Side-chain changes in a nanobody against a Chryseobacterium redoxin domain

Target, a redoxin domain-containing protein from the Chryseobacterium group (possibly one domain of it): MTFGILHSQELKTYSFQNLPEKLEKPTLIYMKTSWCSICKIQMHQIEKDPELKNQMNEKVYFVIFDTEKSKEKIEFFGKTYQYISNGNAGIHELALELERNKKPVYPTWILINSAGKVLFYQEGLIDNKSLKTMIRKAF

Starting binder, a 117-residue nanobody: QVQLQESGGGLVQAGGSLRLSCAASGSTSGIYLMGWYRQAPGKQRELVAVIINGDTIYADSVKGRFTISRDNAKNTVYLQMDSLRPEDTAVYYCNAYKLGPYNVEYWGQGTQVTVSS

Computed backbone of the complex, before any changes:
């Protein structure tokens, strides 16, 4: 019998489609692609930090958004977004809406409150200490 | 600005070893990670290994054969490459990622590694 031993370090993730109808926490969007090596490094760092994972699970809806592979229609804050393709290549309209620069940099981090206001925007790798600070400052 | 200078490339027979070095100079404070990528002719550049504050990440194709290490006092990263195979033939690029108000990525000019069978 192993009472008192619990393993609960799993990072919770959401899709846009399974976000709660009533948003009680900010949404933290992580825009990535399948070819982004820095995105893999970023996720590796997060997975090795239980405190950060616990903060993310508690304080945000963490959405991993592959901007080139996500094909479903997305409804987000009253607007509808679709995947755009020109043959074998494509990008989701929501990624175009969220990006602030014409040349995309991955990963891109966007924190949006329940009213749809962007609280934080950053392109590129963020160290775990800075992620913890950003989450804390959002409240 | 950060400048990266690779050294240690060359020609080696399959099964042999090489040690690559990359020295960082200039405004090196804030370098968060350093690493190695490689690009073979006609292929996309791919991650080989990175080191972040002592933690390491390797591509599956080199795991167990390559070892990355860093001398912080010299701002130098090393790649020990053992049990080399012809498919390791590529230009190897040193990479540094500096955190700050804007994240900046730096690349060396590359060093050729050629593994003959």
């Amino acid at each position: 019998m192993t009472f008192g031993i619990l393993h609960s370090q799993e990072l919770k993730t959401y899709s846009f489609q399974n976000l709660p109808e009533k948003l009680e926490k900010p949404t933290l969007i992580y825009m990535k692609t399948s070819w982004c090596s820095i995105c893999k490094i970023q996720m590796h760092q997060i997975e090795k930090d239980p405190e950060l994972k616990n903060q993310m699970n508690e304080k945000v809806y963490f959405v991993i958004f592959d901007t080139e592979k996500s094909k479903e229609k997305i409804e987000f804050f009253g607007k509808t977004y679709q995947y755009i393709s020109n043959g074998n290549a494509g990008i989701h309209e929501l990624a175009l809406e969220l990006e602030r620069n014409k040349k995309p940099v991955y990963p891109t981090w966007i924190l949006i409150n329940s009213a749809g206001k962007v609280l934080f925007y950053q392109e590129g790798l963020i160290d775990n200490k800075s992620l913890k600070t950003m989450i804390r400052k959002a409240f | 600005q950060v400048q990266l200078q690779e050294s240690g490339g060359g020609l080696v027979q399959a099964g042999g070893s090489l040690r690559l070095s990359c020295a960082a100079s200039g405004s090196t404070s804030g370098i968060y990670l350093m690493g190695w990528y490689r690009q073979a002719p006609g292929k996309q550049r791919e991650l080989v290994a990175v080191i972040i504050n002592g933690d390491t990440i390797y591509a599956d194709s080199v795991k167990g054969r390559f070892t990355i290490s860093r001398d912080n006092a010299k701002n130098t990263v090393y790649l020990q490459m053992d049990s080399l195979r012809p498919e390791d033939t590529a230009v190897y690029y040193c990479n540094a990622y500096k955190l700050g108000p804007y994240n900046v990525e730096y690349w060396g000019q590359g060093t050729q590694v050629t593994v003959s069978s």

The site has a helical part, made of the target's Ser37, Ile38, Lys40, Ile41, His44, Gln45 and Lys48, and a strand and loop part, made of Glu123, Gly124, Leu125 and Asp127. The binder's CDR2 faces the helix, CDR3 meets the loop, and CDR1 reaches both. Numbering runs sequentially along each chain and follows no antibody scheme.

All structures and outcomes here are computational predictions, untested by experiment. Each candidate is built from the baseline, the best design so far, and compared with it.

With isoleucine in place of Tyr32 in CDR1, the binder is predicted to underperform the baseline by a wide margin. The tyrosine hydrogen-bonds to the target's Gln45 and lies against Gln45, Leu125 and Asp127, whereas the variant has no reliable pose. A short, branched side chain probably cannot span helix and loop as the ring does. Tyr32 stays.

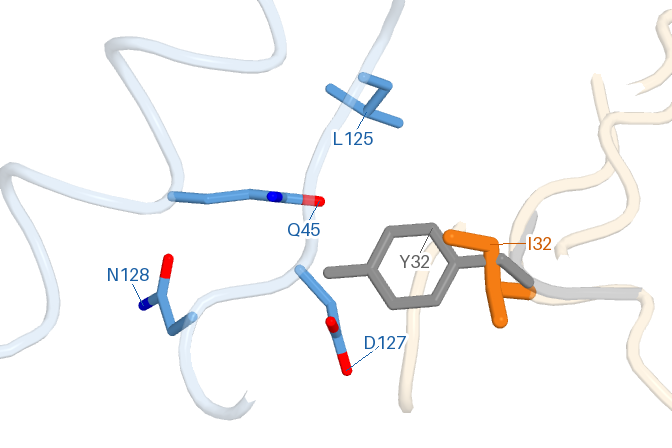
Isoleucine in place of Tyr32, overlaid on the baseline pose near Gln45, Leu125 and Asp127, with the old side chain gray, the new one orange and target residues blue. Each close-up shows one of several predicted models, with close polar atoms joined by dashes; some don't hold up in repeat predictions, and the text doesn't count them.

Swap in valine in place of Ile52 in CDR2 and the binder ends up with stronger predicted binding. Isoleucine rests against the target's Gln45, while valine only grazes it. Less contact does not itself explain a gain, though the smaller side chain may let its neighbors settle more easily against the helix. Val52 enters the baseline.

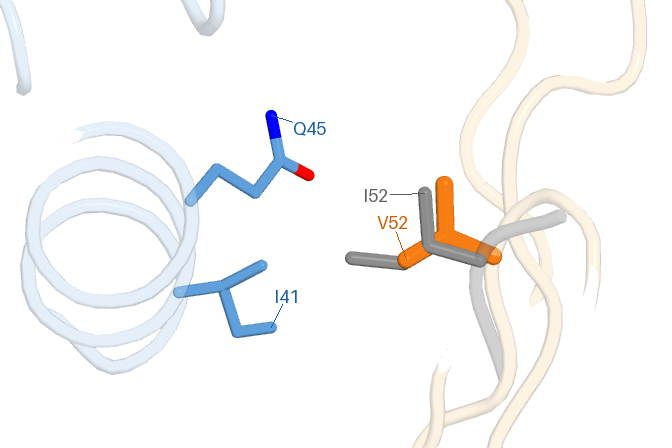
Valine in place of Ile52, with the target's Ile41 and Gln45.

Modeling suggests that, with phenylalanine in place of Leu99 in CDR3, the binder loses much of its affinity. The leucine only brushes the target's Leu125 and Asp127, yet the variant cannot be placed with confidence. Light contact need not mean spare room, and a rigid ring may crowd the loop. Leu99 is kept.

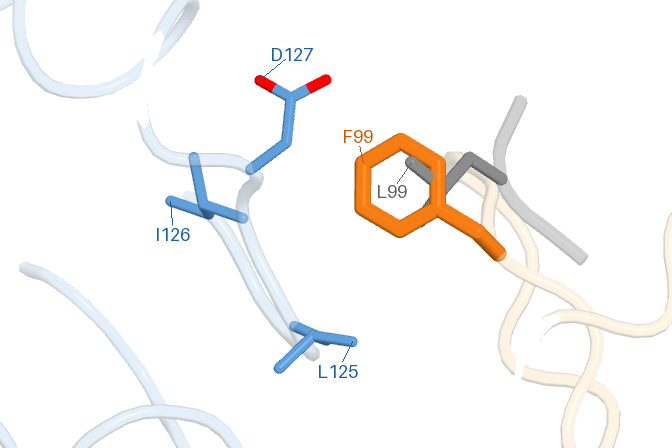
Phenylalanine in place of Leu99, with the target's Leu125, Ile126 and Asp127.

Carrying glycine in place of Asn53 and methionine in place of Ile57, both in CDR2, the binder is probably stronger than the baseline in predicted binding. Neither residue at position 53 holds a lasting contact with the target. Methionine keeps the isoleucine's packing against the target's Ile41 and His44 and also reaches Lys40, while the backbone of the binder's Thr56 gains a hydrogen bond to His44. A long, flexible side chain may suit the helix surface, and glycine may ease the CDR2 turn. Their effects cannot be separated, and both go forward.

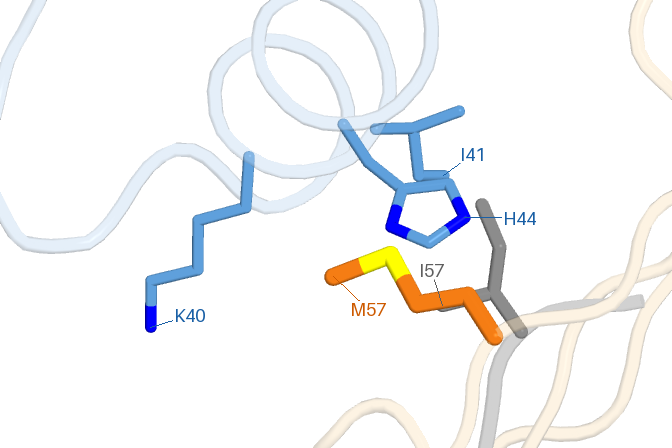
Methionine in place of Ile57, with the target's Lys40, Ile41 and His44.

The next change is asparagine in place of Asp55 in CDR2. Predicted affinity for the target: much worse. Aspartate sits against the target's Lys48 and forms a salt bridge with it. Asparagine, similar in size but neutral, loses Lys48 and makes only glancing contact with Gln45, which suggests that the negative charge matters here. Asp55 remains.

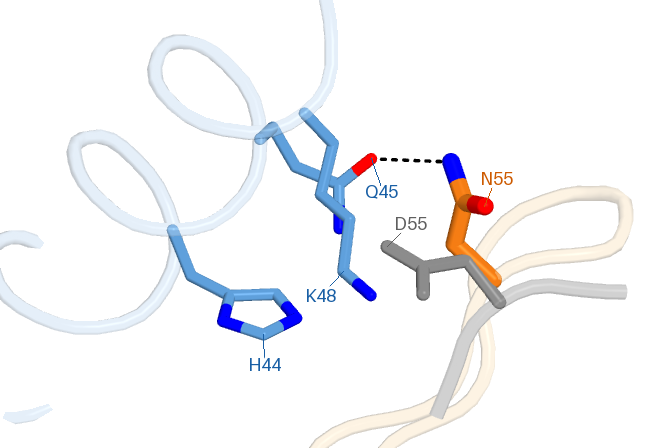
Asparagine in place of Asp55, with the target's His44, Gln45 and Lys48.

Given phenylalanine in place of Leu33 in CDR1, the candidate is expected to surpass the baseline in binding. Both side chains lie against the target's Ile41, and the broader ring plausibly covers this hydrophobic spot better. Nearby contacts shift as well: the binder's Val52 now packs against Gln45, Tyr32 gives up its hydrogen bond and packing with Gln45, and Thr56 loses its backbone bond to His44. Those hydrogen bonds appear dispensable. Phe33 joins the baseline.

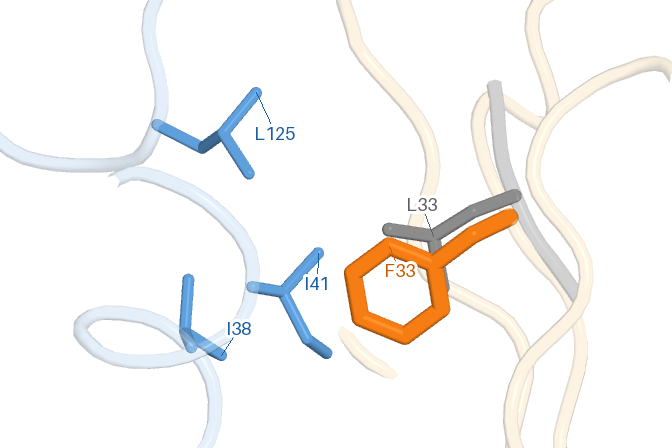
Phenylalanine in place of Leu33, with the target's Ile38, Ile41 and Leu125.

With phenylalanine in place of Tyr97 and leucine in place of Asn103, both in CDR3, the binder is predicted to bind far less well than the baseline. Both original residues hydrogen-bond to the backbone of the target's Leu125, and Tyr97 also packs against Ile38 and Leu125. Neither new side chain can make such a bond, and no dependable pose emerges. The loop's backbone probably needs polar partners, though this pair cannot show which change costs more. Neither is kept.

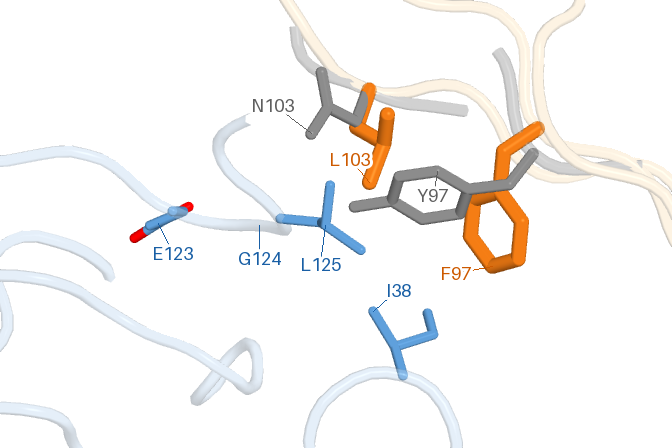
Phenylalanine in place of Tyr97 and leucine in place of Asn103, overlaid on the baseline pose near the target's Ile38, Gly124 and Leu125.

Swap in glutamine in place of the binder's Glu105 in CDR3 and modeled binding ends up stronger. Glutamate lies against the target's Ile38, while glutamine hardly reaches it. Meanwhile the binder's Phe33 extends its packing to Ile38, and its framework Tyr37 gains a hydrogen bond to the target's Ser37. Removing a charge beside a hydrophobic side chain may let this edge of the interface seat better. Gln105 is carried forward.

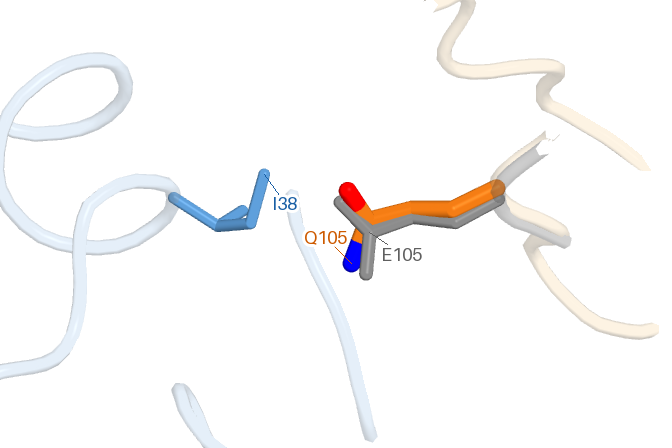
Glutamine in place of Glu105, with the target's Ile38.

Modeling suggests that, with methionine in place of Phe33 and phenylalanine in place of Tyr97, the binder's affinity drops sharply. In the baseline, Phe33 covers the target's Ile38 and Ile41, and Tyr97 covers Ile38 and Leu125 while bonding to the Leu125 backbone. The variant has no trustworthy pose. Losing the ring at 33, the hydroxyl at 97 or both could be responsible, and the baseline stands.

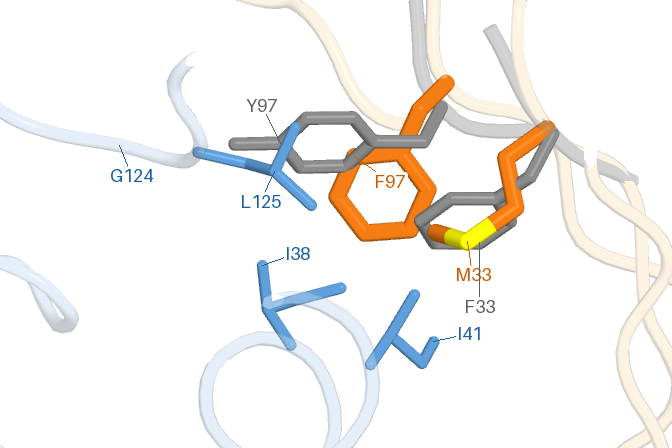
Methionine in place of Phe33 and phenylalanine in place of Tyr97, overlaid on the baseline pose near the target's Ile38, Ile41 and Leu125.

Carrying tyrosine in place of Phe33 and phenylalanine in place of Tyr97, the candidate is likely a far weaker binder, by prediction, than the baseline. Both positions stay aromatic, but a hydroxyl is added beside the target's Ile38 and Ile41 and removed beside its Leu125 backbone. Again the pose is uncertain. Suspicion falls on Phe97, common to this pair and the previous one, although it is never tested alone. Both changes are dropped.

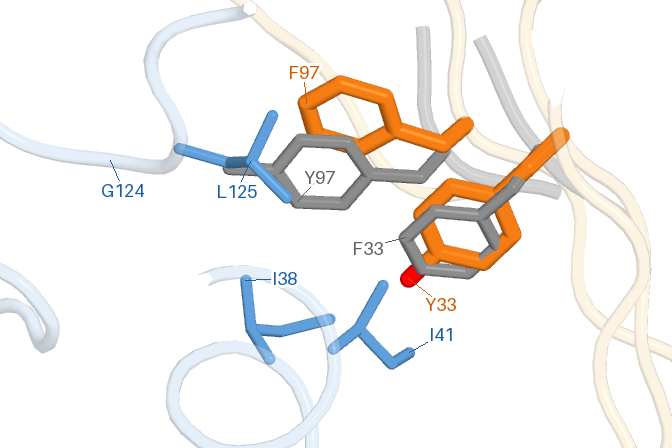
Tyrosine in place of Phe33 and phenylalanine in place of Tyr97, overlaid on the baseline pose near the target's Ile38, Ile41 and Leu125.

Next comes tryptophan in place of Tyr97. Predicted affinity for the target: greatly reduced. Tyrosine's packing against the target's Ile38 and Leu125 and its backbone hydrogen bond give way to a complex with no clear arrangement. Tryptophan can donate a hydrogen bond, but from a bulkier ring and at a different angle, so the position seems to need tyrosine's particular shape and reach. Tyr97 stays.

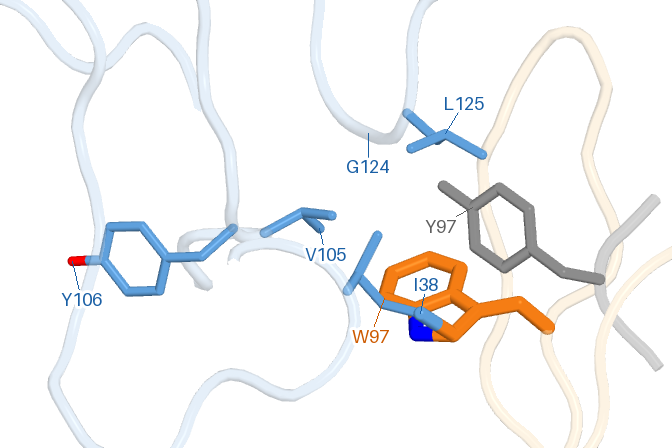
Tryptophan in place of Tyr97, with the target's Ile38, Gly124 and Leu125.

Given tyrosine in place of Val50 in CDR2, the candidate is expected to fall far short of the baseline in binding. Like valine, tyrosine packs against the target's Ile41, and it adds packing and a hydrogen bond with His44. However, the binder's Val52 loses its packing against Gln45. The contacts alone do not explain so large a drop, but the ring may prop CDR2 away from the helix. Val50 is retained.

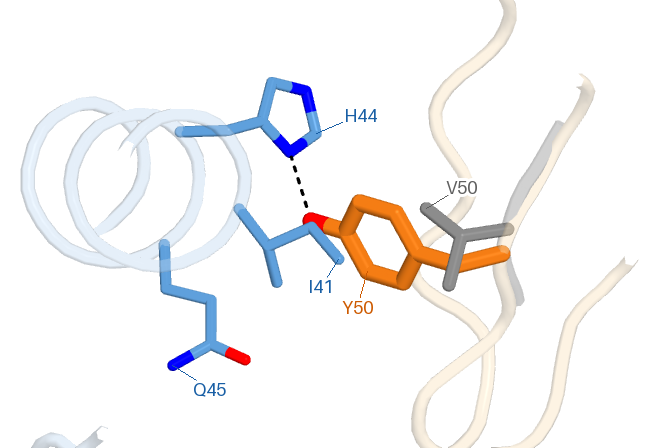
Tyrosine in place of Val50, with the target's Ile41, His44 and Gln45.

With lysine in place of Tyr32, the binder is predicted to do much worse than the baseline. Tyrosine at this stage lies against the target's Leu125 and Asp127. Lysine could in principle pair with that aspartate, but no convincing pose forms. Together with the isoleucine result, this suggests that the flat ring is what the loop favors. The baseline is unchanged.

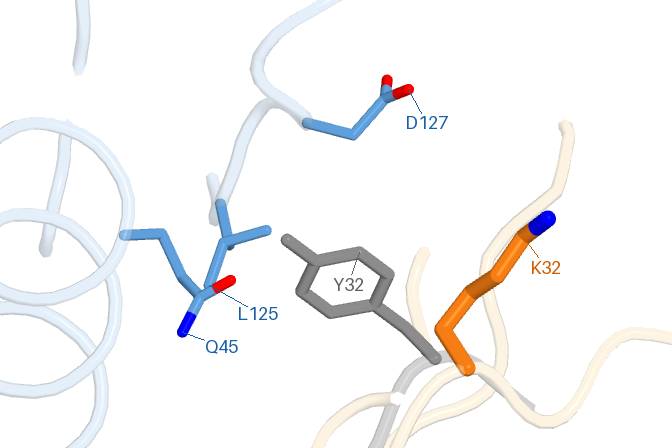
Lysine in place of Tyr32, overlaid on the baseline pose near the target's Gln45, Leu125 and Asp127.

Swap in glutamate in place of Asp55 and predicted binding ends up weaker. Aspartate now hydrogen-bonds to the target's His44 and Gln45, besides packing and forming a salt bridge with Lys48. Glutamate keeps only the salt bridge. The loss is milder than with asparagine on an earlier baseline, consistent with charge doing much of the work and the shorter side chain supplying the fit. Asp55 is kept.

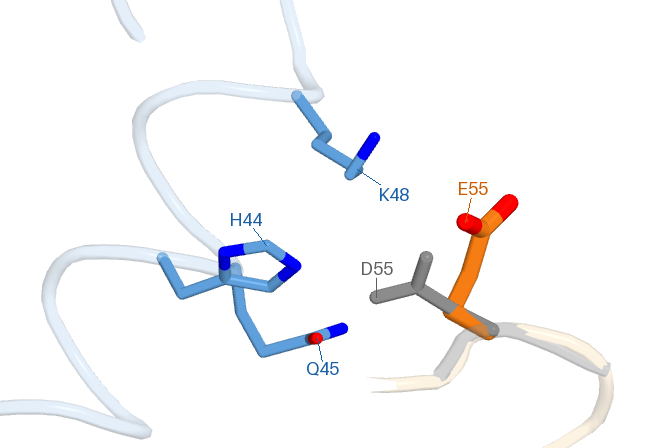
Glutamate in place of Asp55, with the target's His44, Gln45 and Lys48.

Modeling suggests that, with tyrosine in place of Met57, the binder suffers a large loss of affinity. Methionine lies along the target's Lys40, Ile41 and His44, whereas tyrosine touches only His44. The stiff ring apparently cannot reach Ile41 as both methionine and the original isoleucine do. Met57 remains.

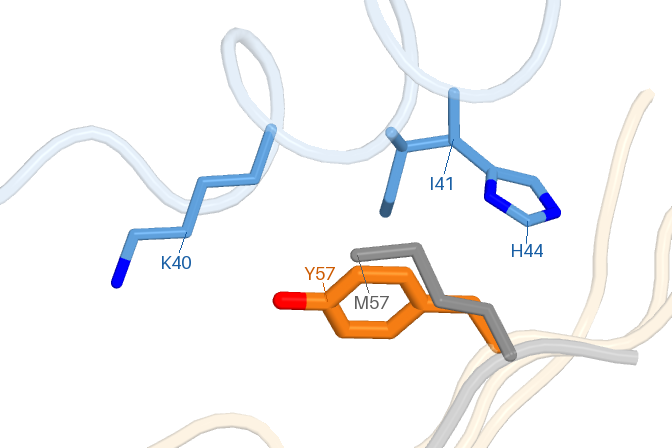
Tyrosine in place of Met57, with the target's Lys40, Ile41 and His44.

Carrying serine in place of Asp55 and histidine in place of Tyr97, the binder probably binds far more weakly than the baseline, according to the prediction. Serine has no charge to offer the target's Lys48, and histidine is likely too short to reproduce tyrosine's bond to the Leu125 backbone. The variant cannot be positioned reliably, and either change might be enough to cause that. Neither is adopted.

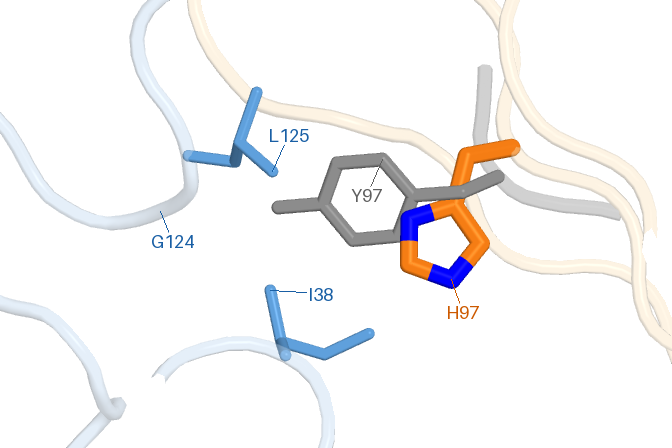
Histidine in place of Tyr97, overlaid on the baseline pose near the target's Ile38, Gly124 and Leu125.

This candidate has leucine in place of Asn103 as its only change. Predicted affinity for the target: much lower. The asparagine's hydrogen bond to the target's Leu125 backbone is replaced by packing against the target's Val105. The binder's Tyr32 regains its bond and packing with Gln45, but Leu47 loses its packing against Ser37, and Val52 against Gln45. Hydrophobic contact appears to be a poor substitute for the backbone bond, and Asn103 stays.

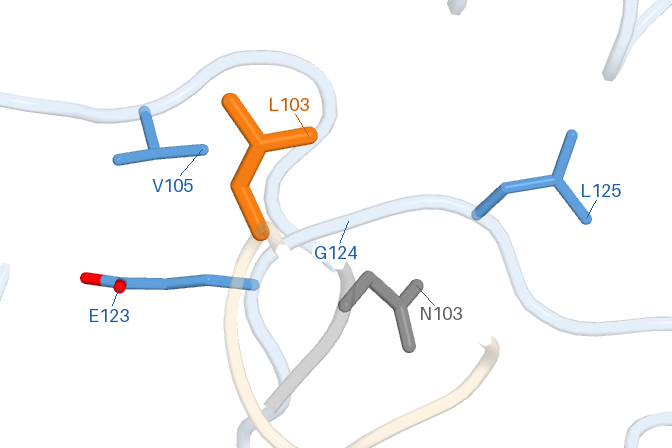
Leucine in place of Asn103, with the target's Val105, Gly124 and Leu125.

The best design overall carries Phe33, Val52, Gly53, Met57 and Gln105. It is predicted to bind far better than the starting nanobody, with moderate confidence in the modeled interface.

Final sequence: QVQLQESGGGLVQAGGSLRLSCAASGSTSGIYFMGWYRQAPGKQRELVAVIVGGDTMYADSVKGRFTISRDNAKNTVYLQMDSLRPEDTAVYYCNAYKLGPYNVQYWGQGTQVTVSS

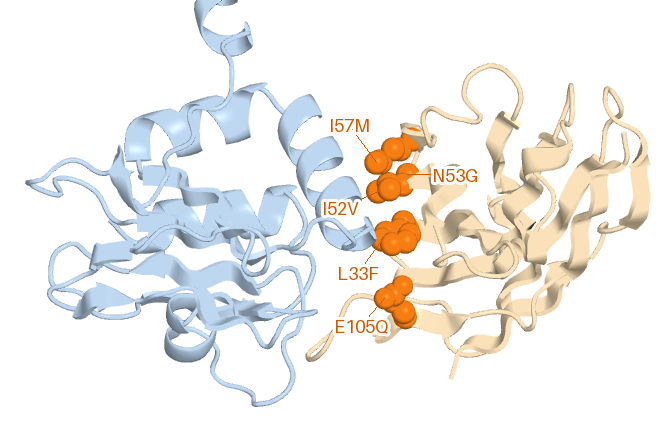
The final complex, with the target pale blue, the binder pale orange and the side chains that differ from the start as orange spheres.

Along the target's helix, the predictions favor hydrophobic cover of Ile38 and Ile41, with each side chain sized to its place: phenylalanine at binder position 33, small valines at 50 and 52, and flexible methionine at 57, which arrives together with Gly53. Framework Tyr37 and Leu47 support this patch at the target's Ser37. Position 55 favors aspartate, whose short, charged side chain engages the target's His44, Gln45 and Lys48, while position 105, beside Ile38, does better with neutral glutamine than with glutamate.

At the target's loop, the predictions favor Tyr97 and Asn103 as hydrogen-bond partners for the Leu125 backbone, with the ring of Tyr32 over Leu125 and Asp127 and Leu99 beside Asp127. They argue against giving up those backbone bonds, neutralizing or lengthening Asp55, replacing the ring at 32, enlarging it at 97, or putting aromatic rings at 50, 57 or 99, even where a ring adds contacts.